A glutamate sits on a long, proline-rich loop of the target, a gene transfer agent family protein from Pseudomonadota. Beside it, a strand and a helix form a largely hydrophobic surface. Our binder for this site is a 121-residue nanobody, numbered sequentially along its chain rather than by an antibody scheme. The structures and binding effects are all computed, not measured, and may be mistaken.

Target: MSLCAIDLEWGDGTYTFALPIAQLEELQRICDAGPMVIAERLRHGIWKIEDVHATMRLGLIGGGMAPVDAMRLVKTYVHDRPWGESALPALAVISAALFGKPDEPVGKSPADGEESVPPAQTESSTSETSTASAA

Starting binder: QVQLQESGGGVVGPGGSLRLACAFSGRGASSLSVAWFRQTPGEERDFVAAIRPSDGATSYGDFVEGRFTITRDNAKNTVNLQMNFLKPEDTADYYCAAGLFASSPGFVGYWGQGTQVTVSS

Co-folded model of the target and the binder:
């Protein structure tokens, strides 16, 4: 299960997400679909709102965040923002659970840079990731 | 939606060169990581190269061995793969991919339709 945790730049910072079995079972119940179906809906832009916000919330909880804090972040960065901005982050969270985290070694030639999604920690109100629309 | 269109595939002799291009468009496309994968029939897709949009950082699959170079042209919204010193083993369908992480297929949110590269002896 530790191989299925992933760090993402999302919202106002970098957060750890994971979907251990307890969170996967809850996600499956909330979305009324198996994780592979949820991933396909996210990938093809035919997602339900639960596919996005439940994946992000349960991913934060599975990554170690207290439920009240996870809900606060999801309200701020999913509910109060264009929902499509979190579709690719949600896909990454569920895909890490299904396939393991991305295997992107640091120091590969000549790219020694961060493999993860960039940007720039400007203001939390800016929109590095929030300008990306998945829908 | 993000759309990806590959071009530049073809037939070349061993030791030859080809340049593949991936034109991308759509809302938010310029902020995604872009990668190239390749696939032979019956095999899983192999990672070839990726480029990160924020700083242009690149990474390559081990089999590339310095022979390929991925670059990004933000003005034209293209990502190019210069392929030099081609070997018969490089024969495959080459796919452009985009996502928050582009080096693993499960994280790819968008795929192109592919372009065939054939290295014939």
């Amino acid at each position: 299960m530790s191989l299925c945790a992933i760090d993402l730049e999302w919202g106002d910072g970098t957060y750890t997400f994971a979907l251990p079995i307890a969170q996967l079972e809850e996600l499956q119940r909330i979305c009324d679909a198996g994780p592979m179906v949820i991933a396909e809906r996210l990938r093809h832009g035919i997602w339900k709102i639960e596919d996005v916000h439940a994946t992000m919330r349960l991913g934060l909880i599975g990554g170690g965040m207290a439920p009240v804090d996870a809900m606060r972040l999801v309200k701020t960065y999913v509910h109060d923002r264009p929902w499509g901005e979190s579709a690719l982050p949600a896909l990454a969270v569920i895909s890490a659970a299904l396939f393991g985290k991305p295997d992107e070694p640091v120091g590969k030639s000549p790219a020694d840079g961060e493999e993860s999604v960039p940007p720039a920690q400007t203001e939390s109100s800016t929109s590095e990731t929030s300008t990306a629309s998945a829908a | 939606q993000v759309q990806l269109q590959e071009s530049g595939g073809g037939v070349v002799g061993p030791g030859g060169s080809l340049r593949l291009a991936c034109a991308f468009s759509g809302r938010g496309a310029s902020s995604l990581s872009v990668a190239w994968f390749r696939q032979t029939p019956g095999e899983e897709r192999d990672f070839v190269a990726a480029i990160r949009p924020s700083d242009g950082a690149t990474s390559y699959g081990d089999f590339v061995e310095g022979r390929f170079t991925i670059t990004r042209d933000n003005a034209k919204n293209t990502v190019n793969l210069q392929m030099n010193f081609l070997k018969p083993e490089d024969t495959a369908d080459y796919y452009c991919a985009a996502g928050l992480f582009a080096s693993s297929p499960g994280f790819v949110g968008y795929w192109g339709q592919g372009t065939q590269v054939t290295v014939s002896s």

That glutamate is target E104, and the starting binder hydrogen-bonds to it through S103 in CDR3. From the same binder loop, F101 packs against target I6, L8, A92 and P102, while F107 lies against target I6, A92, S95, A96 and P102. Binder L100 covers target L88 and P89, with L32 of CDR1 joining it at L88, and the backbone of binder G106 hydrogen-bonds to target R43 and S95. This is our initial working design, and each set of mutations goes into whichever working design is current.

The T58S/F101S variant is predicted to engage the target far less strongly than the working design. T58, in CDR2, only grazes target P110, whereas F101 lies among target I6, L8, A92 and P102. The variant cannot be placed reliably. I suspect the loss of the ring, since serine offers little to such a greasy surface, but the two mutations are not separated. Both are dropped.

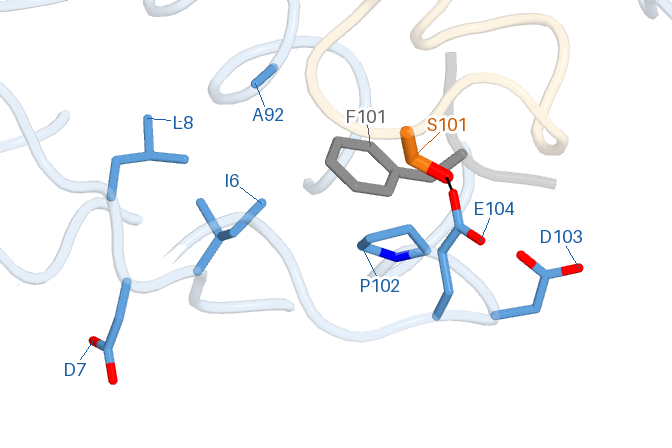
Binder F101S near target I6, L8, A92 and P102, with the old side chain gray, the new one orange and target residues blue. In every panel, a dashed line is a polar contact in that particular model; the text counts only contacts that most of the models share.

With F101Y and S103T, the predicted affinity stays about where it was. The pose shifts, and tyrosine keeps target I6, L8 and P102, loses A92 and hydrogen-bonds to the backbone of D7. Threonine exchanges serine's bonds to target E104 for packing against target D103 and a bond to its backbone. Gains and losses may cancel, and the working design stands.

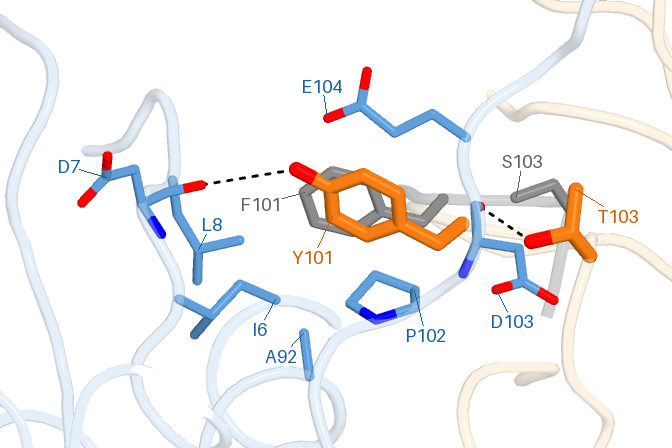
Binder F101Y and S103T with target I6, D7, L8, D103 and E104.

In this binder, A57K with L100A sharply reduces computed binding. A57 has no steady partner, but L100 rests on target L88 and P89, and alanine is probably too short to cover them. With no trustworthy pose for the variant, that remains an inference, and the lysine could contribute too. Neither mutation is kept.

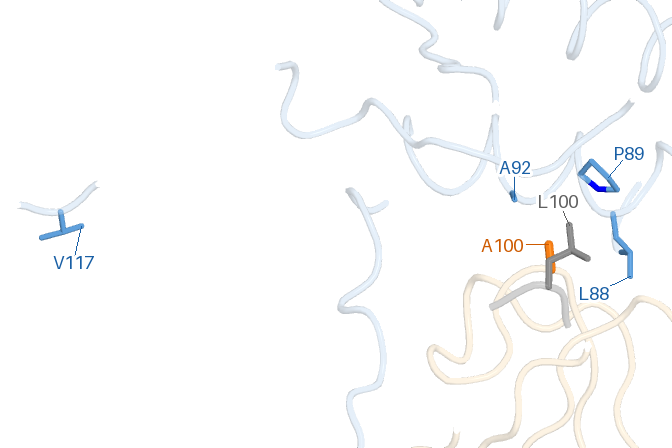
Binder L100A beside target L88, P89 and A92.

D55E and S59Y, when placed in the working design, favorably shift predicted binding. Neither original CDR2 residue makes a lasting contact, and E55 still makes none. In a shifted pose, however, Y59 reaches target E104 and P105. Aromatic rings sit well against proline, so the added packing is the likelier explanation, although it is not isolated. Both mutations enter the working design.

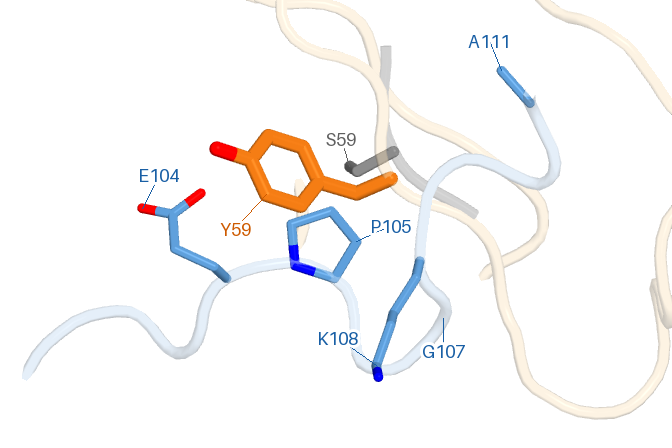
Binder S59Y beside target E104 and P105.

There is reason to expect that L100M with G109E makes binding much weaker. Methionine replaces the branched leucine on target L88 and P89 with a more flexible chain. G109 skims target R43, L88 and L91, so a glutamate there might find the arginine but would also bring charge close to two leucines. No dependable pose emerges to settle this, and the pair is dropped.

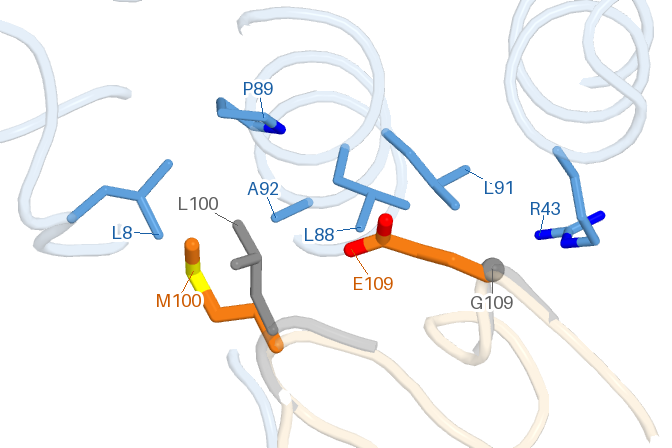
Binder L100M and G109E, laid onto the earlier pose, near target R43, L88, P89 and L91.

The F101Y/S103I variant is modelled as engaging the target far less strongly than the working design. Tyrosine retains the ring's contacts with target I6, L8 and P102 and again bonds to the D7 backbone. As the pose shifts, binder residue 103 moves from target E104 to P105. Because F101Y is tolerated alongside threonine, isoleucine and its lack of a hydroxyl look more suspect, though the background differs. We keep neither.

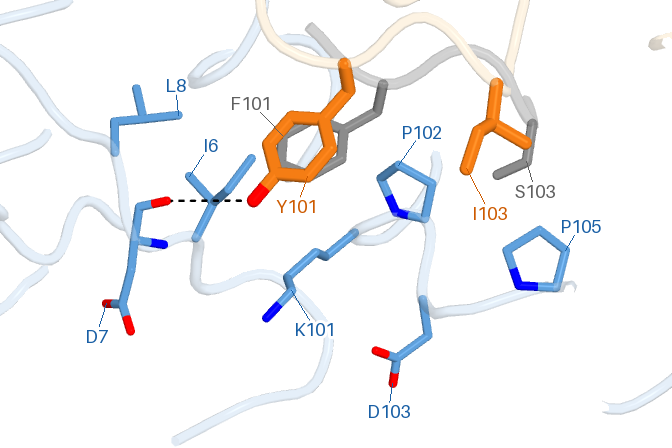
Binder F101Y and S103I with target I6, D7, L8, P102 and P105.

With R52S and Y59F, the computed affinity falls steeply. Binder R52 lightly touches target E104, and Y59 lies against E104 and P105. The mutations remove a positive charge and the tyrosine hydroxyl from around that acidic residue, and either loss could matter. The variant's placement is too uncertain to say which, and the working design retains R52 and Y59.

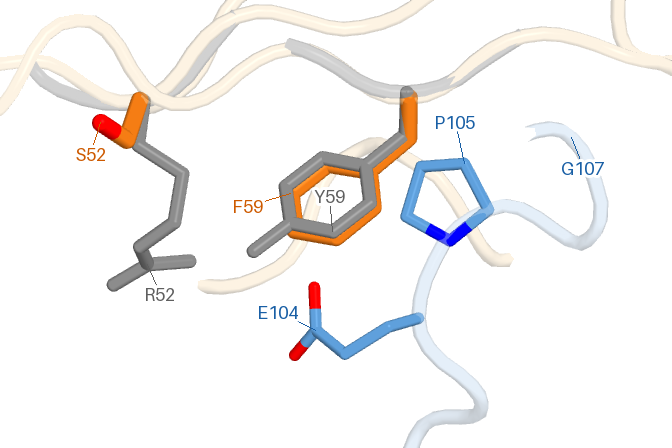
Binder R52S and Y59F, laid onto the earlier pose, near target E104, P105 and G107.

In this binder, A29S with G109F reduces predicted binding. Residue 29 has no steady contact either way. F109 packs against target L42, R43, A87, L88 and L91, far more than glycine reaches, and binder Y59 gains a bond to the target P105 backbone. But the pose shifts and binder Y110 loses target L88. The ring may displace more useful packing than it supplies, and the pair is left behind.

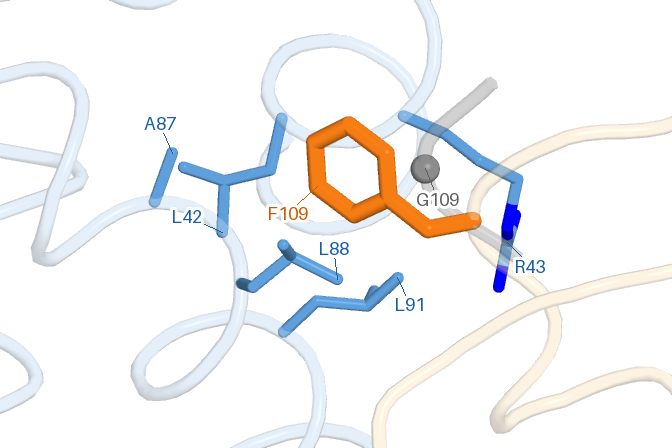
Binder G109F among target L42, R43, A87, L88 and L91.

Y59W and V108Y, when placed in the working design, shift modelled binding very unfavorably. Y59 rests against target E104 and P105, while V108 uses its backbone to bond to target R43. Both replacements are bulkier and might disturb those arrangements, but there is no convincing pose to inspect. The working design is unchanged.

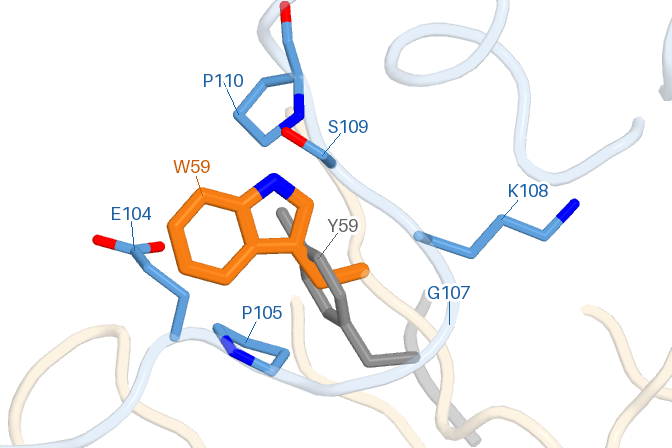
Binder Y59W near target E104, P105 and G107.

We can expect Y59R with P105A to make binding much weaker. The binder adopts a different pose, with R59 forming a salt bridge to target E9 in place of tyrosine's packing on target E104 and P105. The binder's own P105 brushes target R43, whereas its alanine replacement lies against target P118. Removing proline may loosen CDR3 just as CDR2 loses its ring. Neither mutation goes forward.

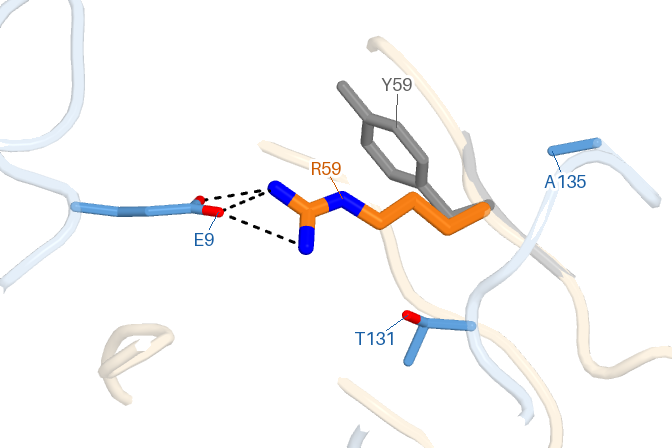
Binder Y59R near target E9, with the old binder laid onto the new pose.

The Y59D/S103V variant is predicted to hold the target far less strongly than the working design. In a shifted pose, D59 pairs with target K108, and V103 only just reaches target P105. Both positions give up their packing against target E104, and the new salt bridge is probably poor compensation. This design is set aside.

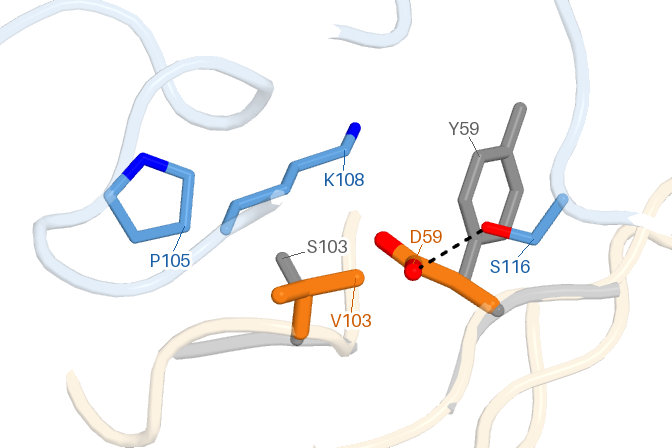
Binder Y59D and S103V near target P105 and K108, with the old binder laid onto the new pose.

With S103N and G106I, the expected affinity falls. The pose shifts, but I106 preserves the backbone bonds to target R43 and S95 and adds packing against target F99. N103 merely grazes target D103 and E104, where serine sits snugly against E104. That loss may outweigh the new contact, or the branched isoleucine may carry its own cost. Neither is retained.

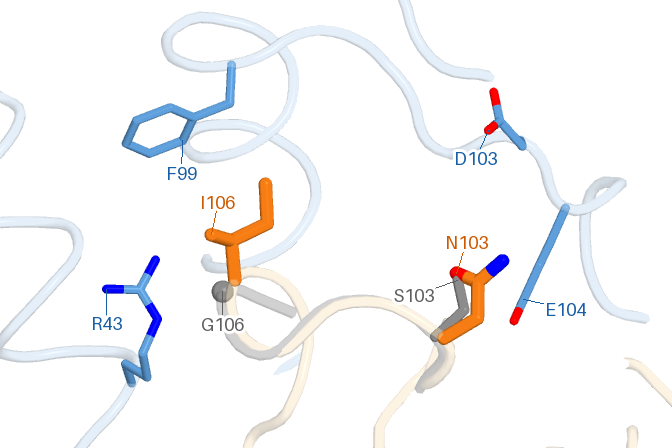
Binder G106I and S103N near target R43, F99, D103 and E104, with the old binder laid onto the new pose.

In this binder, L100Y with G109F greatly reduces computed binding. L100 covers target L88 and P89, and G109 lies just within reach of target R43, L88 and L91. Two large rings converging on L88 may crowd this helix, though the variant has no reliable pose in which to check. We stay with leucine and glycine.

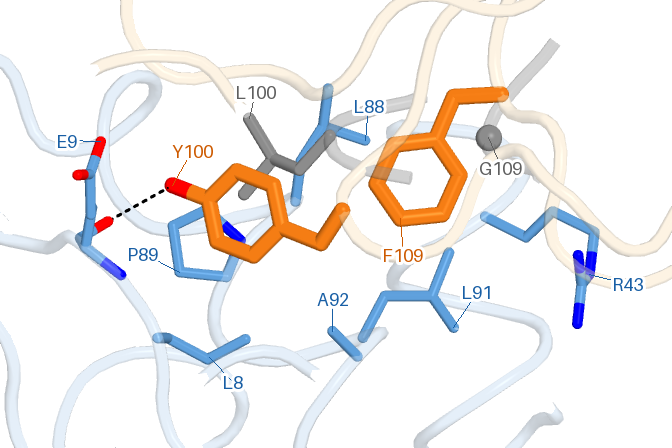
Binder L100Y and G109F near target R43, L88, P89 and L91.

S54R and G106S, when placed in the working design, shift predicted binding for the better. S54 has no regular partner, but the longer, positive arginine forms a salt bridge with target E9. S106 keeps the backbone bonds to target R43 and S95 while adding contact with target F99. Either gain could help, and both mutations join the working design. In its shifted pose, binder S33, R52 and S103 all make polar contacts with target E104.

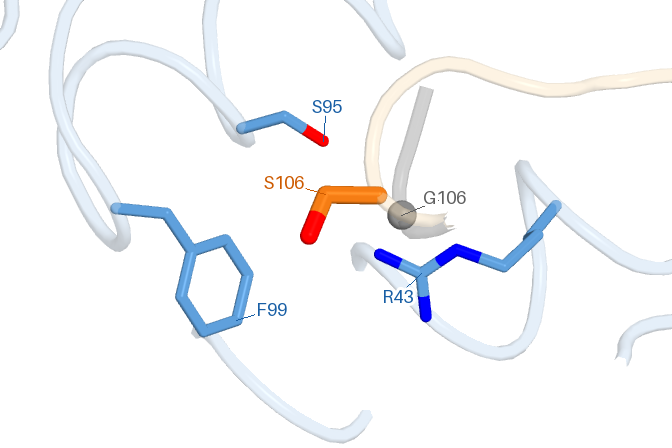
Binder G106S with target R43, S95 and F99, the old binder laid onto the new pose.

There is reason to expect that F101G with S103R makes binding far weaker. Glycine gives up the packing against target I6, L8, A92 and P102 and scarcely reaches E104 and V106. R103 stays on target E104 and gains a salt bridge to target D103, but the pose moves. Binder S33 and R52 both lose E104, with R52 bonding to the target P105 backbone instead. The new polar contacts apparently cannot cover these losses, and the pair is discarded.

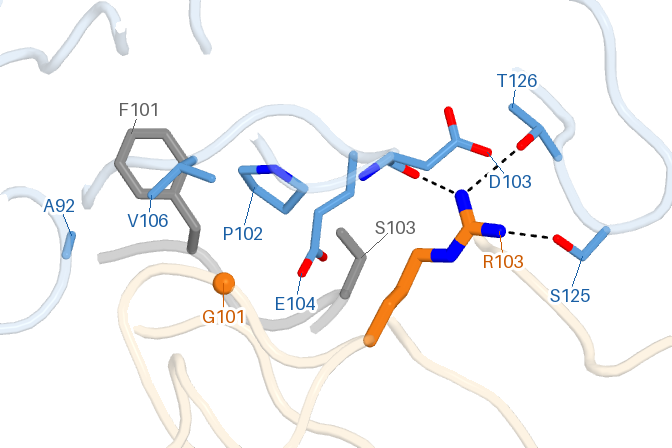
Binder F101G and S103R near target A92, P102, D103, E104 and V106.

The E55K/G109I variant is computed to engage the target much less strongly than the working design. E55 brushes target P105, V106 and G107, whereas lysine forms a salt bridge with target D112. I109 rests on target L88 and L91, which glycine only skims. But as the pose shifts, binder L32 loses target L88 and binder S106 loses its backbone bond to target S95. As with phenylalanine, bulk at 109 may cost contacts elsewhere, although the charge reversal could also matter. Neither mutation stays.

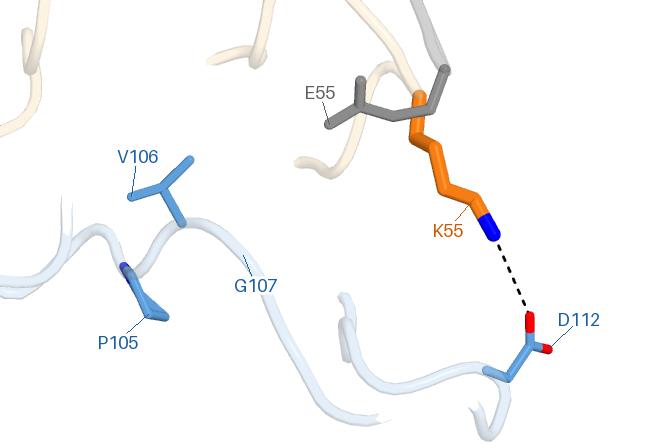
Binder E55K near target P105, V106, G107 and D112.

With A57R and S106Y, the predicted affinity rises. A57 has no lasting contact, and arginine only grazes target P110. In a shifted pose, Y106 has the same partners as serine, bonding through its backbone to target R43 and S95 and lying against target F99. An aromatic ring may cover that phenylalanine better, but the contacts alone do not explain the gain. The working design takes both mutations.

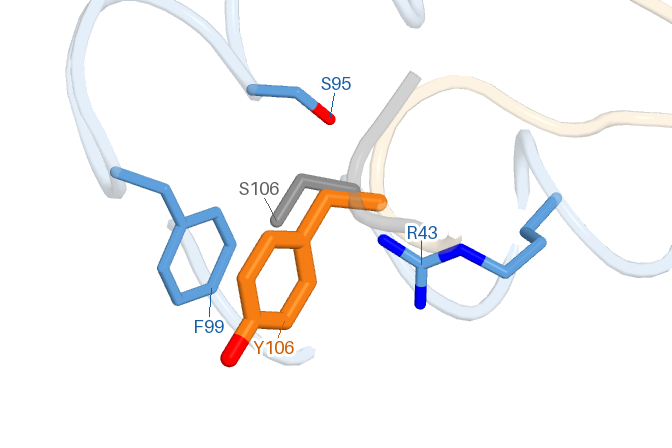
Binder S106Y with target R43, S95 and F99.

In this binder, R57S with F101D severely reduces modelled binding. Residue 57 trades a glancing contact with target P110 for one with G113. F101 packs against target I6, L8, A92, P102, E104 and V106, of which aspartate keeps only P102. The pose shifts, and binder S33 and R52 again lose target E104. A short, negative side chain probably suits neither the hydrophobic surface nor the neighboring glutamate, and we keep neither mutation.

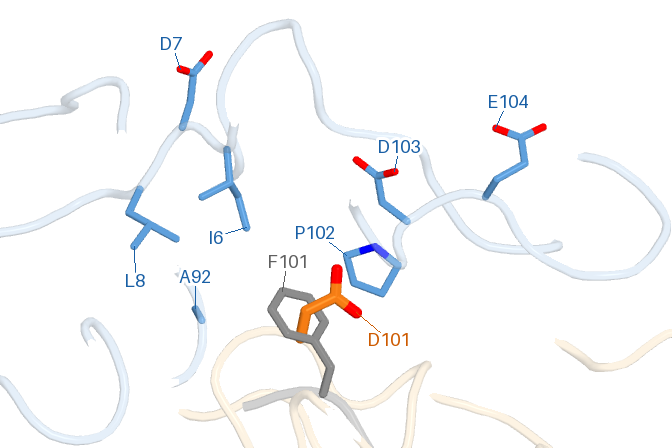
Binder F101D near target I6, L8, A92, P102 and E104.

The best design overall carries S54R, D55E, A57R, S59Y and G106Y. It is predicted to bind far better than the starting binder, and its interface is modelled with confidence.

Final binder: QVQLQESGGGVVGPGGSLRLACAFSGRGASSLSVAWFRQTPGEERDFVAAIRPREGRTYYGDFVEGRFTITRDNAKNTVNLQMNFLKPEDTADYYCAAGLFASSPYFVGYWGQGTQVTVSS

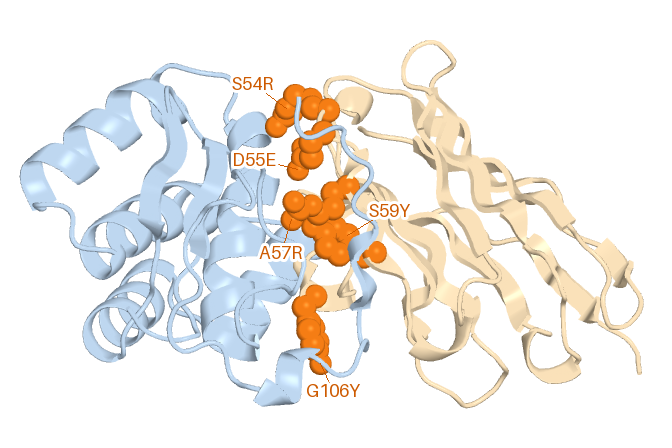
The whole final complex, with the target pale blue, the binder pale orange and the side chains that differ from the start as orange spheres.

For this target, the predictions favor a hydrophobic CDR3 core with polar contacts around it, bearing in mind that every mutation here comes paired with another. Binder 101 wants an aromatic ring against target I6, L8 and P102, and binder 100 a leucine on target L88 and P89. Binder F107, L32 and Y110 complete that packing, though none is varied. At binder 106, the favored design keeps the backbone bonds to target R43 and S95 and sets a tyrosine against target F99.

Target E104 is best served by binder S33, R52 and a small hydroxyl side chain at 103, with binder Y59 lying across E104 and P105. Binder R54 supplies a positive partner for target E9. The predictions argue against small or charged residues at binder 101, against replacing L100 or Y59, against purely hydrophobic side chains at 103, and against enlarging G109. They also favor new salt bridges or extra packing only where the established contacts survive.